Designing a minibinder against a DUF6314 domain-containing protein

The target is a DUF6314 domain-containing protein from the Terrabacteria group.

Target sequence: MLLPTDLLGEWELRRTVDDRLAGQRGTVTGTTTLTSTGPDEVRWDEAGTMHFGGRATPVSRTLFVRRAPDDRWTVHFADGRVFHDWAWGERVDHPCTPDHYAGVLDGDAGHWTVRWEAHGPAKDYVLVSDLRRRSHAAD

Starting binder sequence: DEVEEILKMAIIILLADRMSLISSEGDILETELVLEIDGKLRKFRVEFYRKDGKVKYTIEEIK

Here is the predicted structure of the unmutated complex.
Amino acid sequence: MLLPTDLLGEWELRRTVDDRLAGQRGTVTGTTTLTSTGPDEVRWDEAGTMHFGGRATPVSRTLFVRRAPDDRWTVHFADGRVFHDWAWGERVDHPCTPDHYAGVLDGDAGHWTVRWEAHGPAKDYVLVSDLRRRSHAAD
Amino acid sequence: DEVEEILKMAIIILLADRMSLISSEGDILETELVLEIDGKLRKFRVEFYRKDGKVKYTIEEIK
């Protein structure tokens, strides 16, 4: 099991979206940075470029991962609302009838992924973020 | 149109996980989306809501 504190540092980000309903695909390339902001909080920053339709568009996102008194970690949006539990290797199902969302965080301290799926009457997509620690040995 | 397709993809790439938070009729989630289109930064207000059991959104360019 990896905790947010095991993943501090800078990561090469590649995200893909396969929108199966529309038959379209988009990607993001850039940097993800996890920074300790206190004993119970890790800031999760993403900054990159979206590639879609022959265009390159700057994009960014910030999340926070916070530790509760029971040592459970949860992922929060920047406005404070809870997104999901930090549950390493476990599928988190989020039914929102008629739609269903599922997410998984998995990997190791050098390479990890975040996968989200959405399925419903008017949506069918898979979003995968691939995160590789900056490798000085691979240079 | 092309701008609309770019906005739809950006919503999925950046905001898809927020759409899962709209659980009931009457819930509204508002956010902003900034995109560079044709070398110009353009800002949009996106509102997510649930209607007839489906999550929908509206987009309005601002500023």
């Amino acid at each position: 099991m990896l905790l947010p504190t095991d993943l501090l540092g800078e990561w090469e980000l590649r995200r893909t979206v396969d929108d199966r309903l529309a038959g379209q695909r988009g990607t993001v390339t850039g940097t993800t940075t996890l920074t300790s902001t206190g004993p119970d909080e890790v800031r999760w920053d993403e900054a990159g470029t979206m590639h879609f339709g022959g265009r390159a568009t700057p994009v960014s996102r910030t999340l926070f991962v916070r530790r509760a008194p029971d040592d459970r970690w949860t992922v929060h949006f920047a406005d404070g609302r809870v997104f999901h539990d930090w549950a390493w290797g476990e599928r988190v199902d989020h039914p929102c009838t008629p739609d269903h969302y599922a997410g998984v965080l998995d990997g190791d301290a050098g390479h990890w992924t975040v996968r989200w799926e959405a399925h419903g009457p008017a949506k069918d997509y898979v979003l995968v973020s691939d995160l590789r620690r900056r490798s000085h040995a691979a240079d | 149109d092309e701008v609309e397709e770019i906005l739809k993809m950006a919503i999925i790439i950046l905001l898809a996980d927020r759409m899962s938070l709209i659980s009931s009729e009457g819930d509204i989630l508002e956010t902003e989306l900034v995109l560079e289109i044709d070398g110009k930064l353009r800002k949009f207000r996106v509102e997510f809501y649930r209607k007839d059991g489906k999550v929908k959104y509206t987009i309005e360019e601002i500023k």

All structures and binding effects here are computational predictions, not experimental measurements.

1. What does D17→M do in the binder's helix? Prediction: It comes out behind the starting design, which remains the parent sequence. A negative charge gives way to a flexible, nonpolar side chain, but neither version can be placed reliably on the target, so contacts cannot explain the loss.

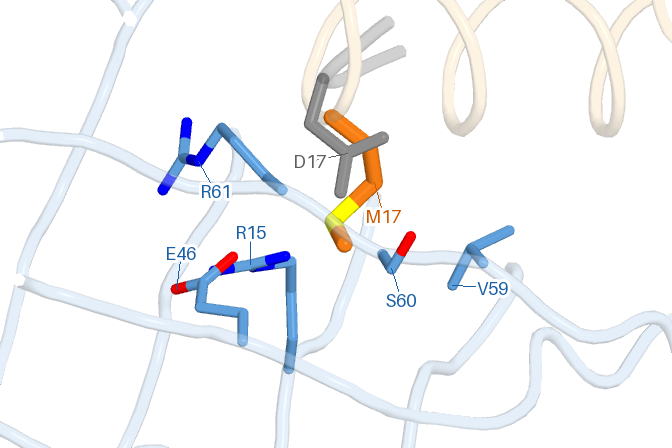
D17→M near target R15, E46 and R61, with the old binder laid onto the new pose (old side chain gray, new one orange, target residues blue). Each close-up shows one of several predicted models, with close polar atoms joined by dashes; a bond that most other predictions lack is treated as absent in the text.

2. How does the binder fare with R18→I + S23→Q + L29→I? Prediction: Computed binding is about the same, and the edits are dropped. Removing a helix charge, lengthening a polar loop residue and reshaping a side chain in the first strand leave the binding mode unresolved.

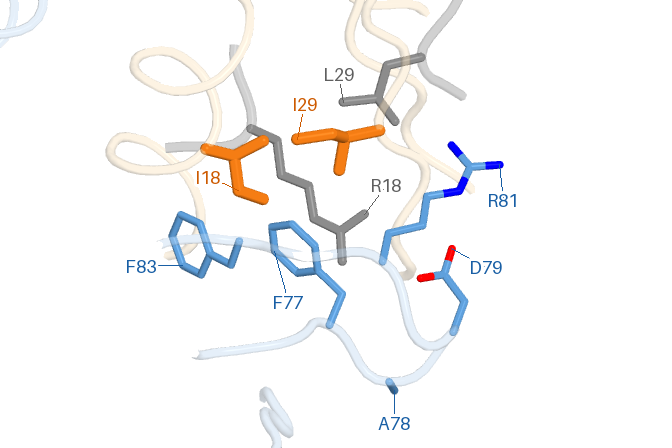
R18→I + L29→I near target F77, D79, R81 and F83.

3. What follows from I13→M + A16→S? Prediction: The pair comes out roughly level with the parent sequence, which stays. The helix gains a more flexible side chain and a small hydroxyl, but its position on the target is still uncertain.

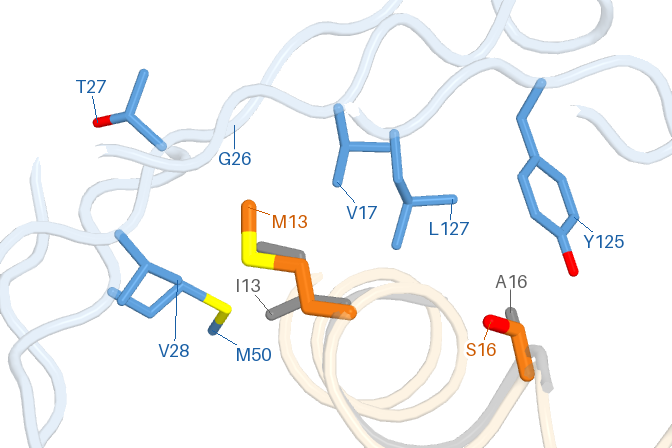
I13→M + A16→S near target V17, V28, M50 and Y125.

4. Is M9→P + L35→I favorable or unfavorable? Prediction: It is computed to be unfavorable and is discarded. Proline lacks the backbone NH that a helix uses for hydrogen bonding, which may matter, although the strand edit at 35 could also contribute.

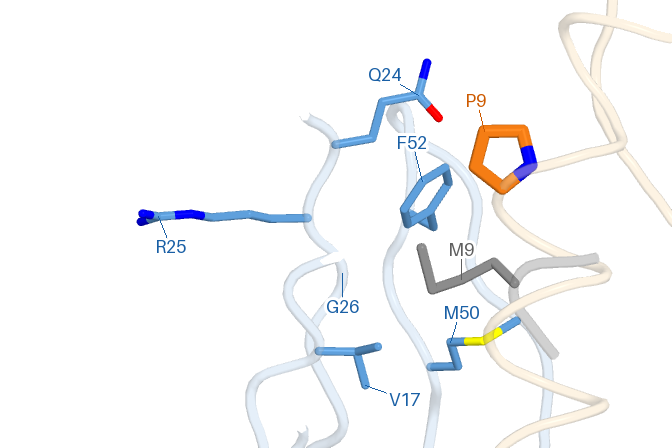
M9→P near target V17, Q24, M50 and F52.

5. How does I13→E + D17→I + L21→R compare with the parent sequence? Prediction: Modelled binding is weaker, so nothing is kept. Two nonpolar helix residues become charged and a charged one becomes nonpolar. Without a dependable model of the complex, the cause stays open.

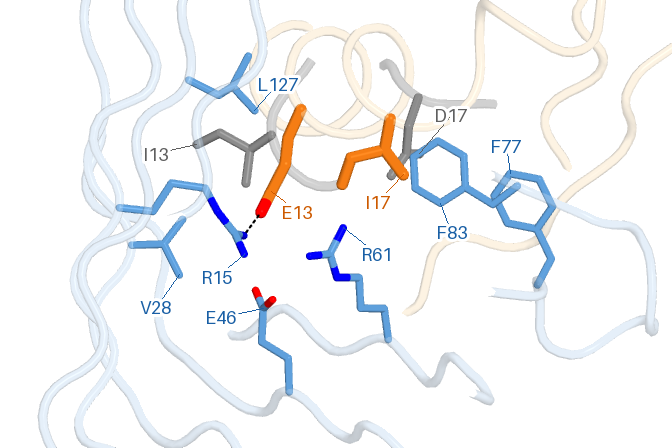
I13→E + D17→I near target R15, V28, R61 and F83.

6. What happens with M9→L + S20→N? Prediction: The variant falls behind and is set aside. The helix trades a flexible methionine for branched leucine and a small hydroxyl for a larger amide, with no trustworthy contacts to interpret.

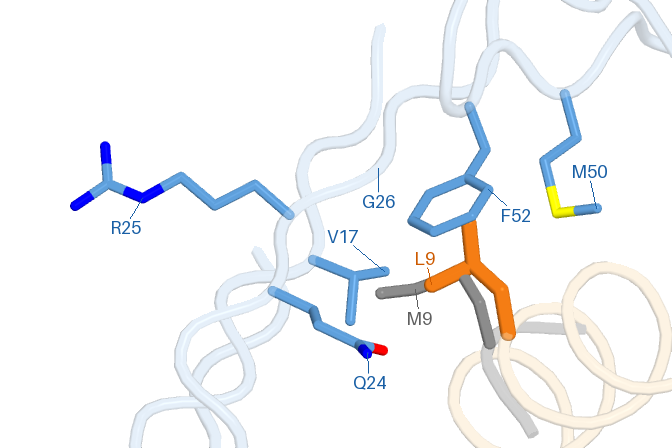
M9→L near target V17, Q24, M50 and F52.

7. Where does L14→F + L35→Y + I37→V leave the binder? Prediction: It comes out behind, and the starting design remains the parent sequence. Aromatic rings enter the helix and first strand while position 37 shrinks, but the binding mode is too uncertain to suggest a reason.

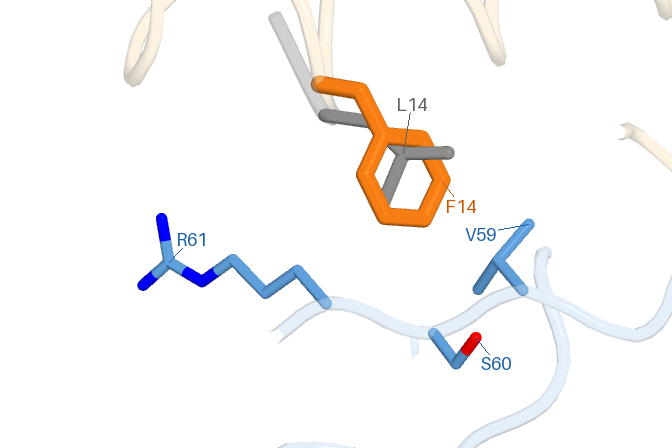
L14→F near target V59, S60 and R61.

8. What is the effect of K8→R + V55→A? Prediction: Computed binding is stronger, and this becomes the parent sequence. The binder now has a well-defined position. Its helix residue R8 hydrogen-bonds to target Q24, while A55, in its third strand, grazes target D99. Arginine's broad array of hydrogen-bond donors may help anchor the helix, but this round does not separate the two edits.

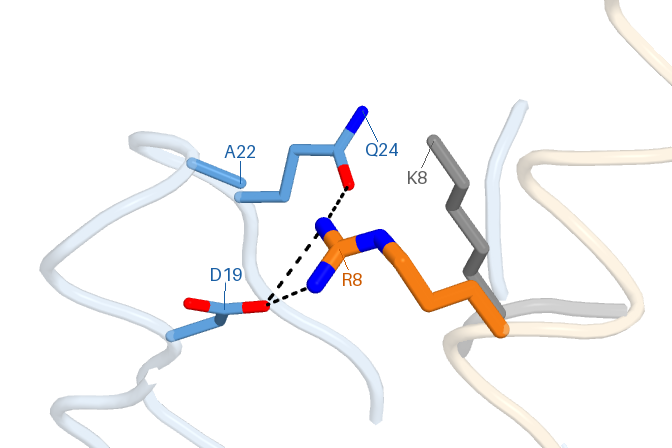
K8→R near target D19, A22 and Q24.

9. How does I22→V + E36→L fare? Prediction: It makes little computed difference and is not retained. Binder L36 rests against target T57 and P58 and forms a backbone hydrogen bond to T57, where E36 only skims them. Binder loop position 22 loses a faint contact with target C96. Closer contact need not mean a better design.

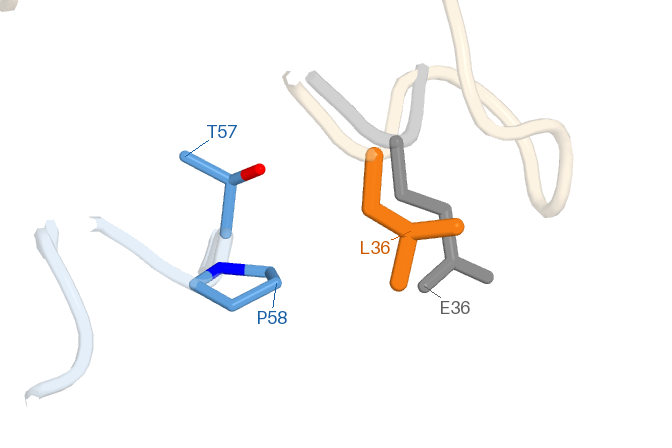
E36→L beside target T57 and P58.

10. What comes of I12→S + I22→R + E36→D? Prediction: Modelled binding is far weaker, and the parent sequence stands. The binder no longer has a reliable placement. Its I12 normally lies against target V17 and Y125, so a small polar serine plausibly removes useful hydrophobic packing. The loop and strand edits may share the blame.

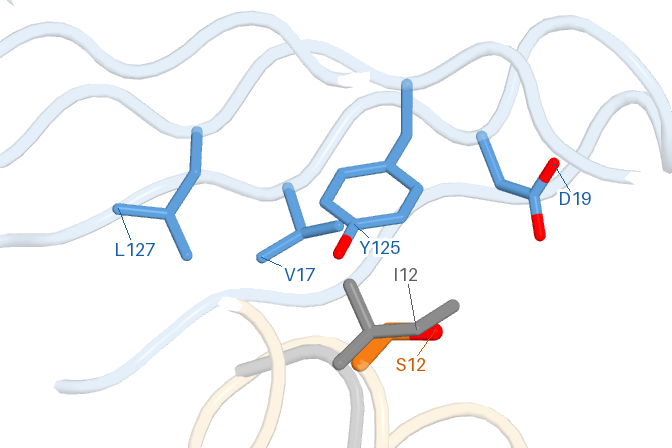
I12→S near target V17, D19, Y125 and L127.

11. What does I6→F + I13→L do? Prediction: The pair comes out ahead and is carried forward. Binder F6 keeps the contacts with target F52 and R55 and also reaches M50 and T57. Binder L13 retains a backbone hydrogen bond to target R15 and packing against V17, G26, V28 and M50, while adding packing against R15 and T27. Fuller coverage around target M50 may explain the gain. Elsewhere, binder E36 gains packing and a backbone hydrogen bond with target T57, and binder D27 loses a salt bridge to target R81.

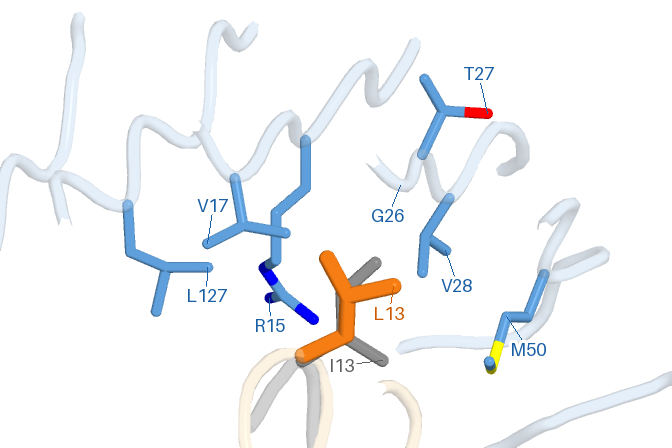
I13→L near target R15, V17, T27, V28 and M50.

12. How does M19→R + S20→I + A55→V compare? Prediction: It is computed to be strongly unfavorable and is dropped. In the parent sequence, binder S20 sits against target Y101, and binder M19 and A55 both brush target C96. The variant cannot be placed reliably. Added bulk or charge in this region may be responsible, though no edit is isolated.

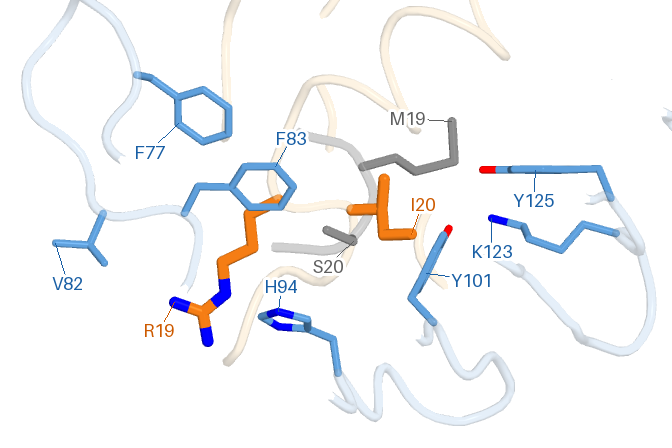
M19→R + S20→I, with the variant laid onto the earlier design's pose, near target F83, H94, Y101 and K123.

13. What follows from L14→T + A16→Y + M19→A? Prediction: Computed binding strengthens, giving a new parent sequence. Where binder A16 meets target Y125, Y16 instead lies against W116 and L127 and hydrogen-bonds to R61. A ring tipped with a hydroxyl seems suited to this mixed surface, although the three edits share the credit. Binder T14 keeps the contact with target V59, binder A19 stays peripheral, and binder R50 gains a hydrogen bond to the backbone of target C96.

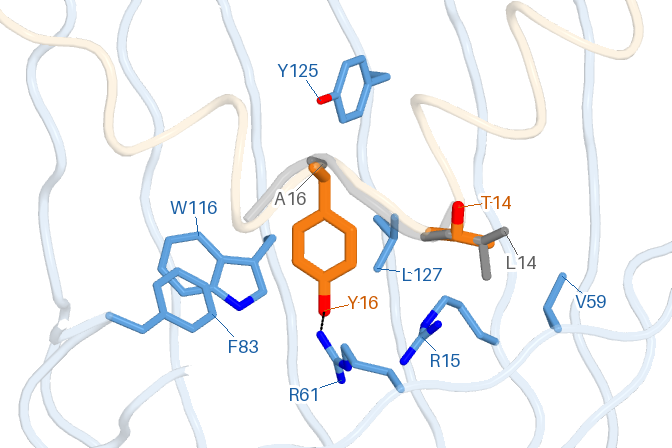
A16→Y + L14→T near target V59, R61, W116 and L127.

14. Is E5→Q + S20→L favorable or unfavorable? Prediction: It comes out far behind and is rejected. Binder Q5 preserves the hydrogen bond to target Q24 but gives up a charge. Binder L20 still meets target Y101 but trades H94 for F83. Binder R50 loses its bond to target C96, while binder K54 picks up target P98. Leucine may be too bulky here, in keeping with round 12, but neither round tests position 20 alone.

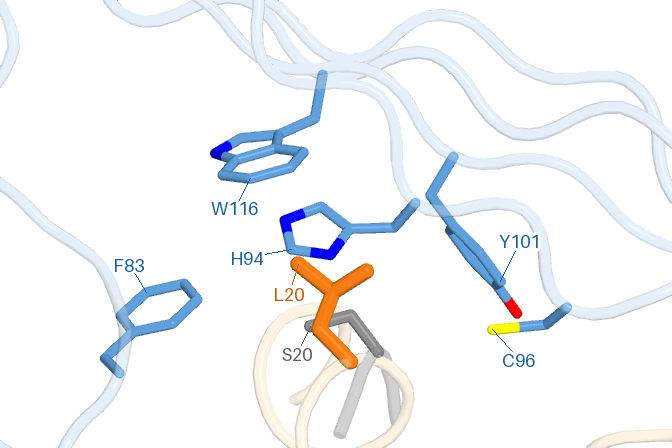
S20→L near target F83, H94, C96 and Y101.

15. What does L29→I do by itself? Prediction: It is computed to be favorable and joins the parent sequence. Both side chains rest against target R81, so the contacts do not explain the gain. Isoleucine's preference for strands may help. The same edit brings no net gain in round 2, with different companions and a different parent sequence.

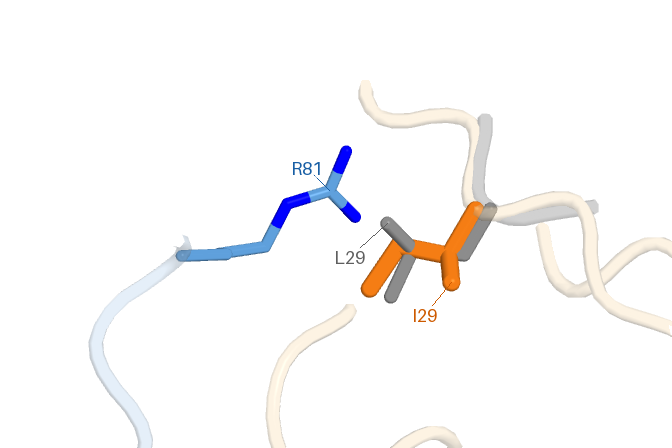
L29→I beside target R81.

16. How does the binder respond to D17→Y + I37→T? Prediction: Expected binding is much weaker, and neither edit is kept. Binder D17 forms a salt bridge with target R61 and lies against F77 and F83, whereas binder I37 only grazes target R55. The variant has no dependable placement. Replacing the small acid with a large ring is the likelier cause, though this is an inference.

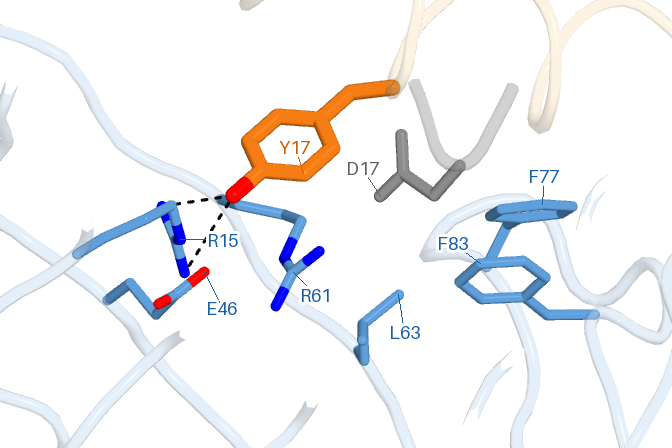
D17→Y near target R61, L63, F77 and F83.

17. What happens with D17→G + L21→A? Prediction: Modelled binding is essentially unchanged, so the parent sequence stays. Binder G17 loses the salt bridge to target R61 and most contact with F77 and F83. Binder A21 leaves target F83, stays against F77 and R81, and adds a backbone hydrogen bond to R81. Binder Y16 gains a hydrogen bond to target R15 and packing against R15 and R61, while binder M9, S20 and R50 lose contacts with target Q24, Y101 and C96, respectively. The gains may offset the losses.

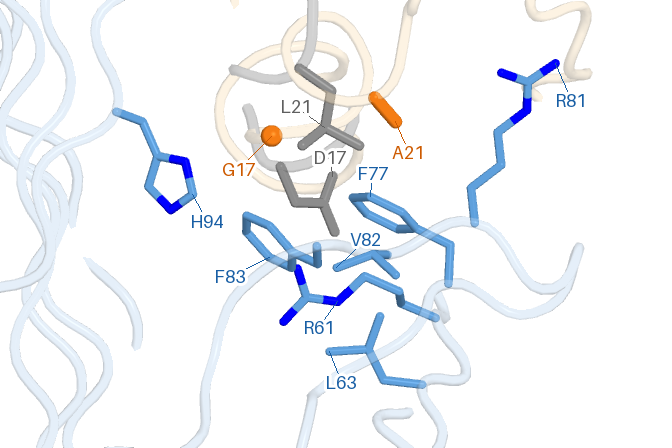
L21→A + D17→G near target R61, F77, R81 and F83.

18. What does D17→G do by itself? Prediction: It falls far behind the parent sequence and is discarded. The salt bridge to target R61 again disappears, and contact with F77 and F83 fades. Binder S20 loses target H94, and binder R50 loses its bond to target C96. The new contacts of round 17 do not appear, which suggests that L21→A compensates there, perhaps by letting the helix settle differently.

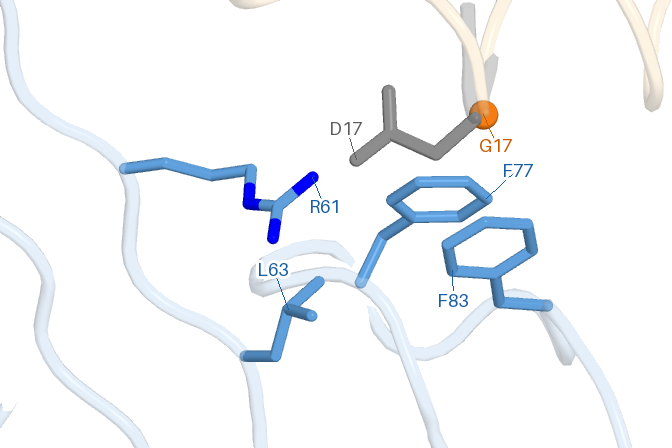
D17→G near target R61, L63, F77 and F83.

The best design is the parent sequence from round 15, which comes out far ahead of the start in the prediction and has a confidently modelled interface. It carries I6→F + K8→R + I13→L + L14→T + A16→Y + M19→A + L29→I + V55→A.

Final binder sequence: DEVEEFLRMAIILTLYDRASLISSEGDIIETELVLEIDGKLRKFRVEFYRKDGKAKYTIEEIK

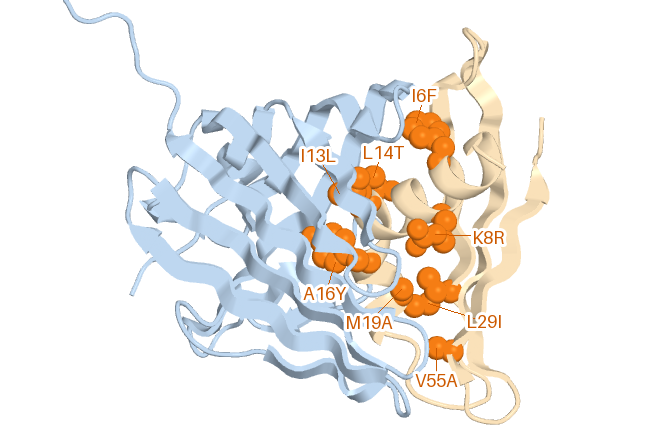
The whole final complex, with the target pale blue, the binder pale orange and side chains that differ from the start as orange spheres.

The predictions favor a helix with a hydrophobic face. Binder F6, M9, A10 and L13 gather around target M50, binder I12 covers target V17 and Y125, and binder L21 meets target F77 and F83. Tyrosine at binder position 16 combines packing against target W116 and L127 with a hydrogen bond to R61. Outside the helix, isoleucine is favored over leucine at binder position 29, beside target R81.

Complementary charges accompany this packing in the favored model: binder E2 and D38 pair with target R55, binder R8 with target D19, binder D17 with target R61, and binder R18 with target D79. Binder E36 and R50 add hydrogen bonds at target T57 and at C96 and T97, respectively.

The predictions disfavor replacing binder D17, although glycine is tolerated alongside L21→A. On the less certain evidence of combined edits, they also disfavor larger side chains at binder position 20, a small polar one at 12, and proline or added charges on the helix's hydrophobic face.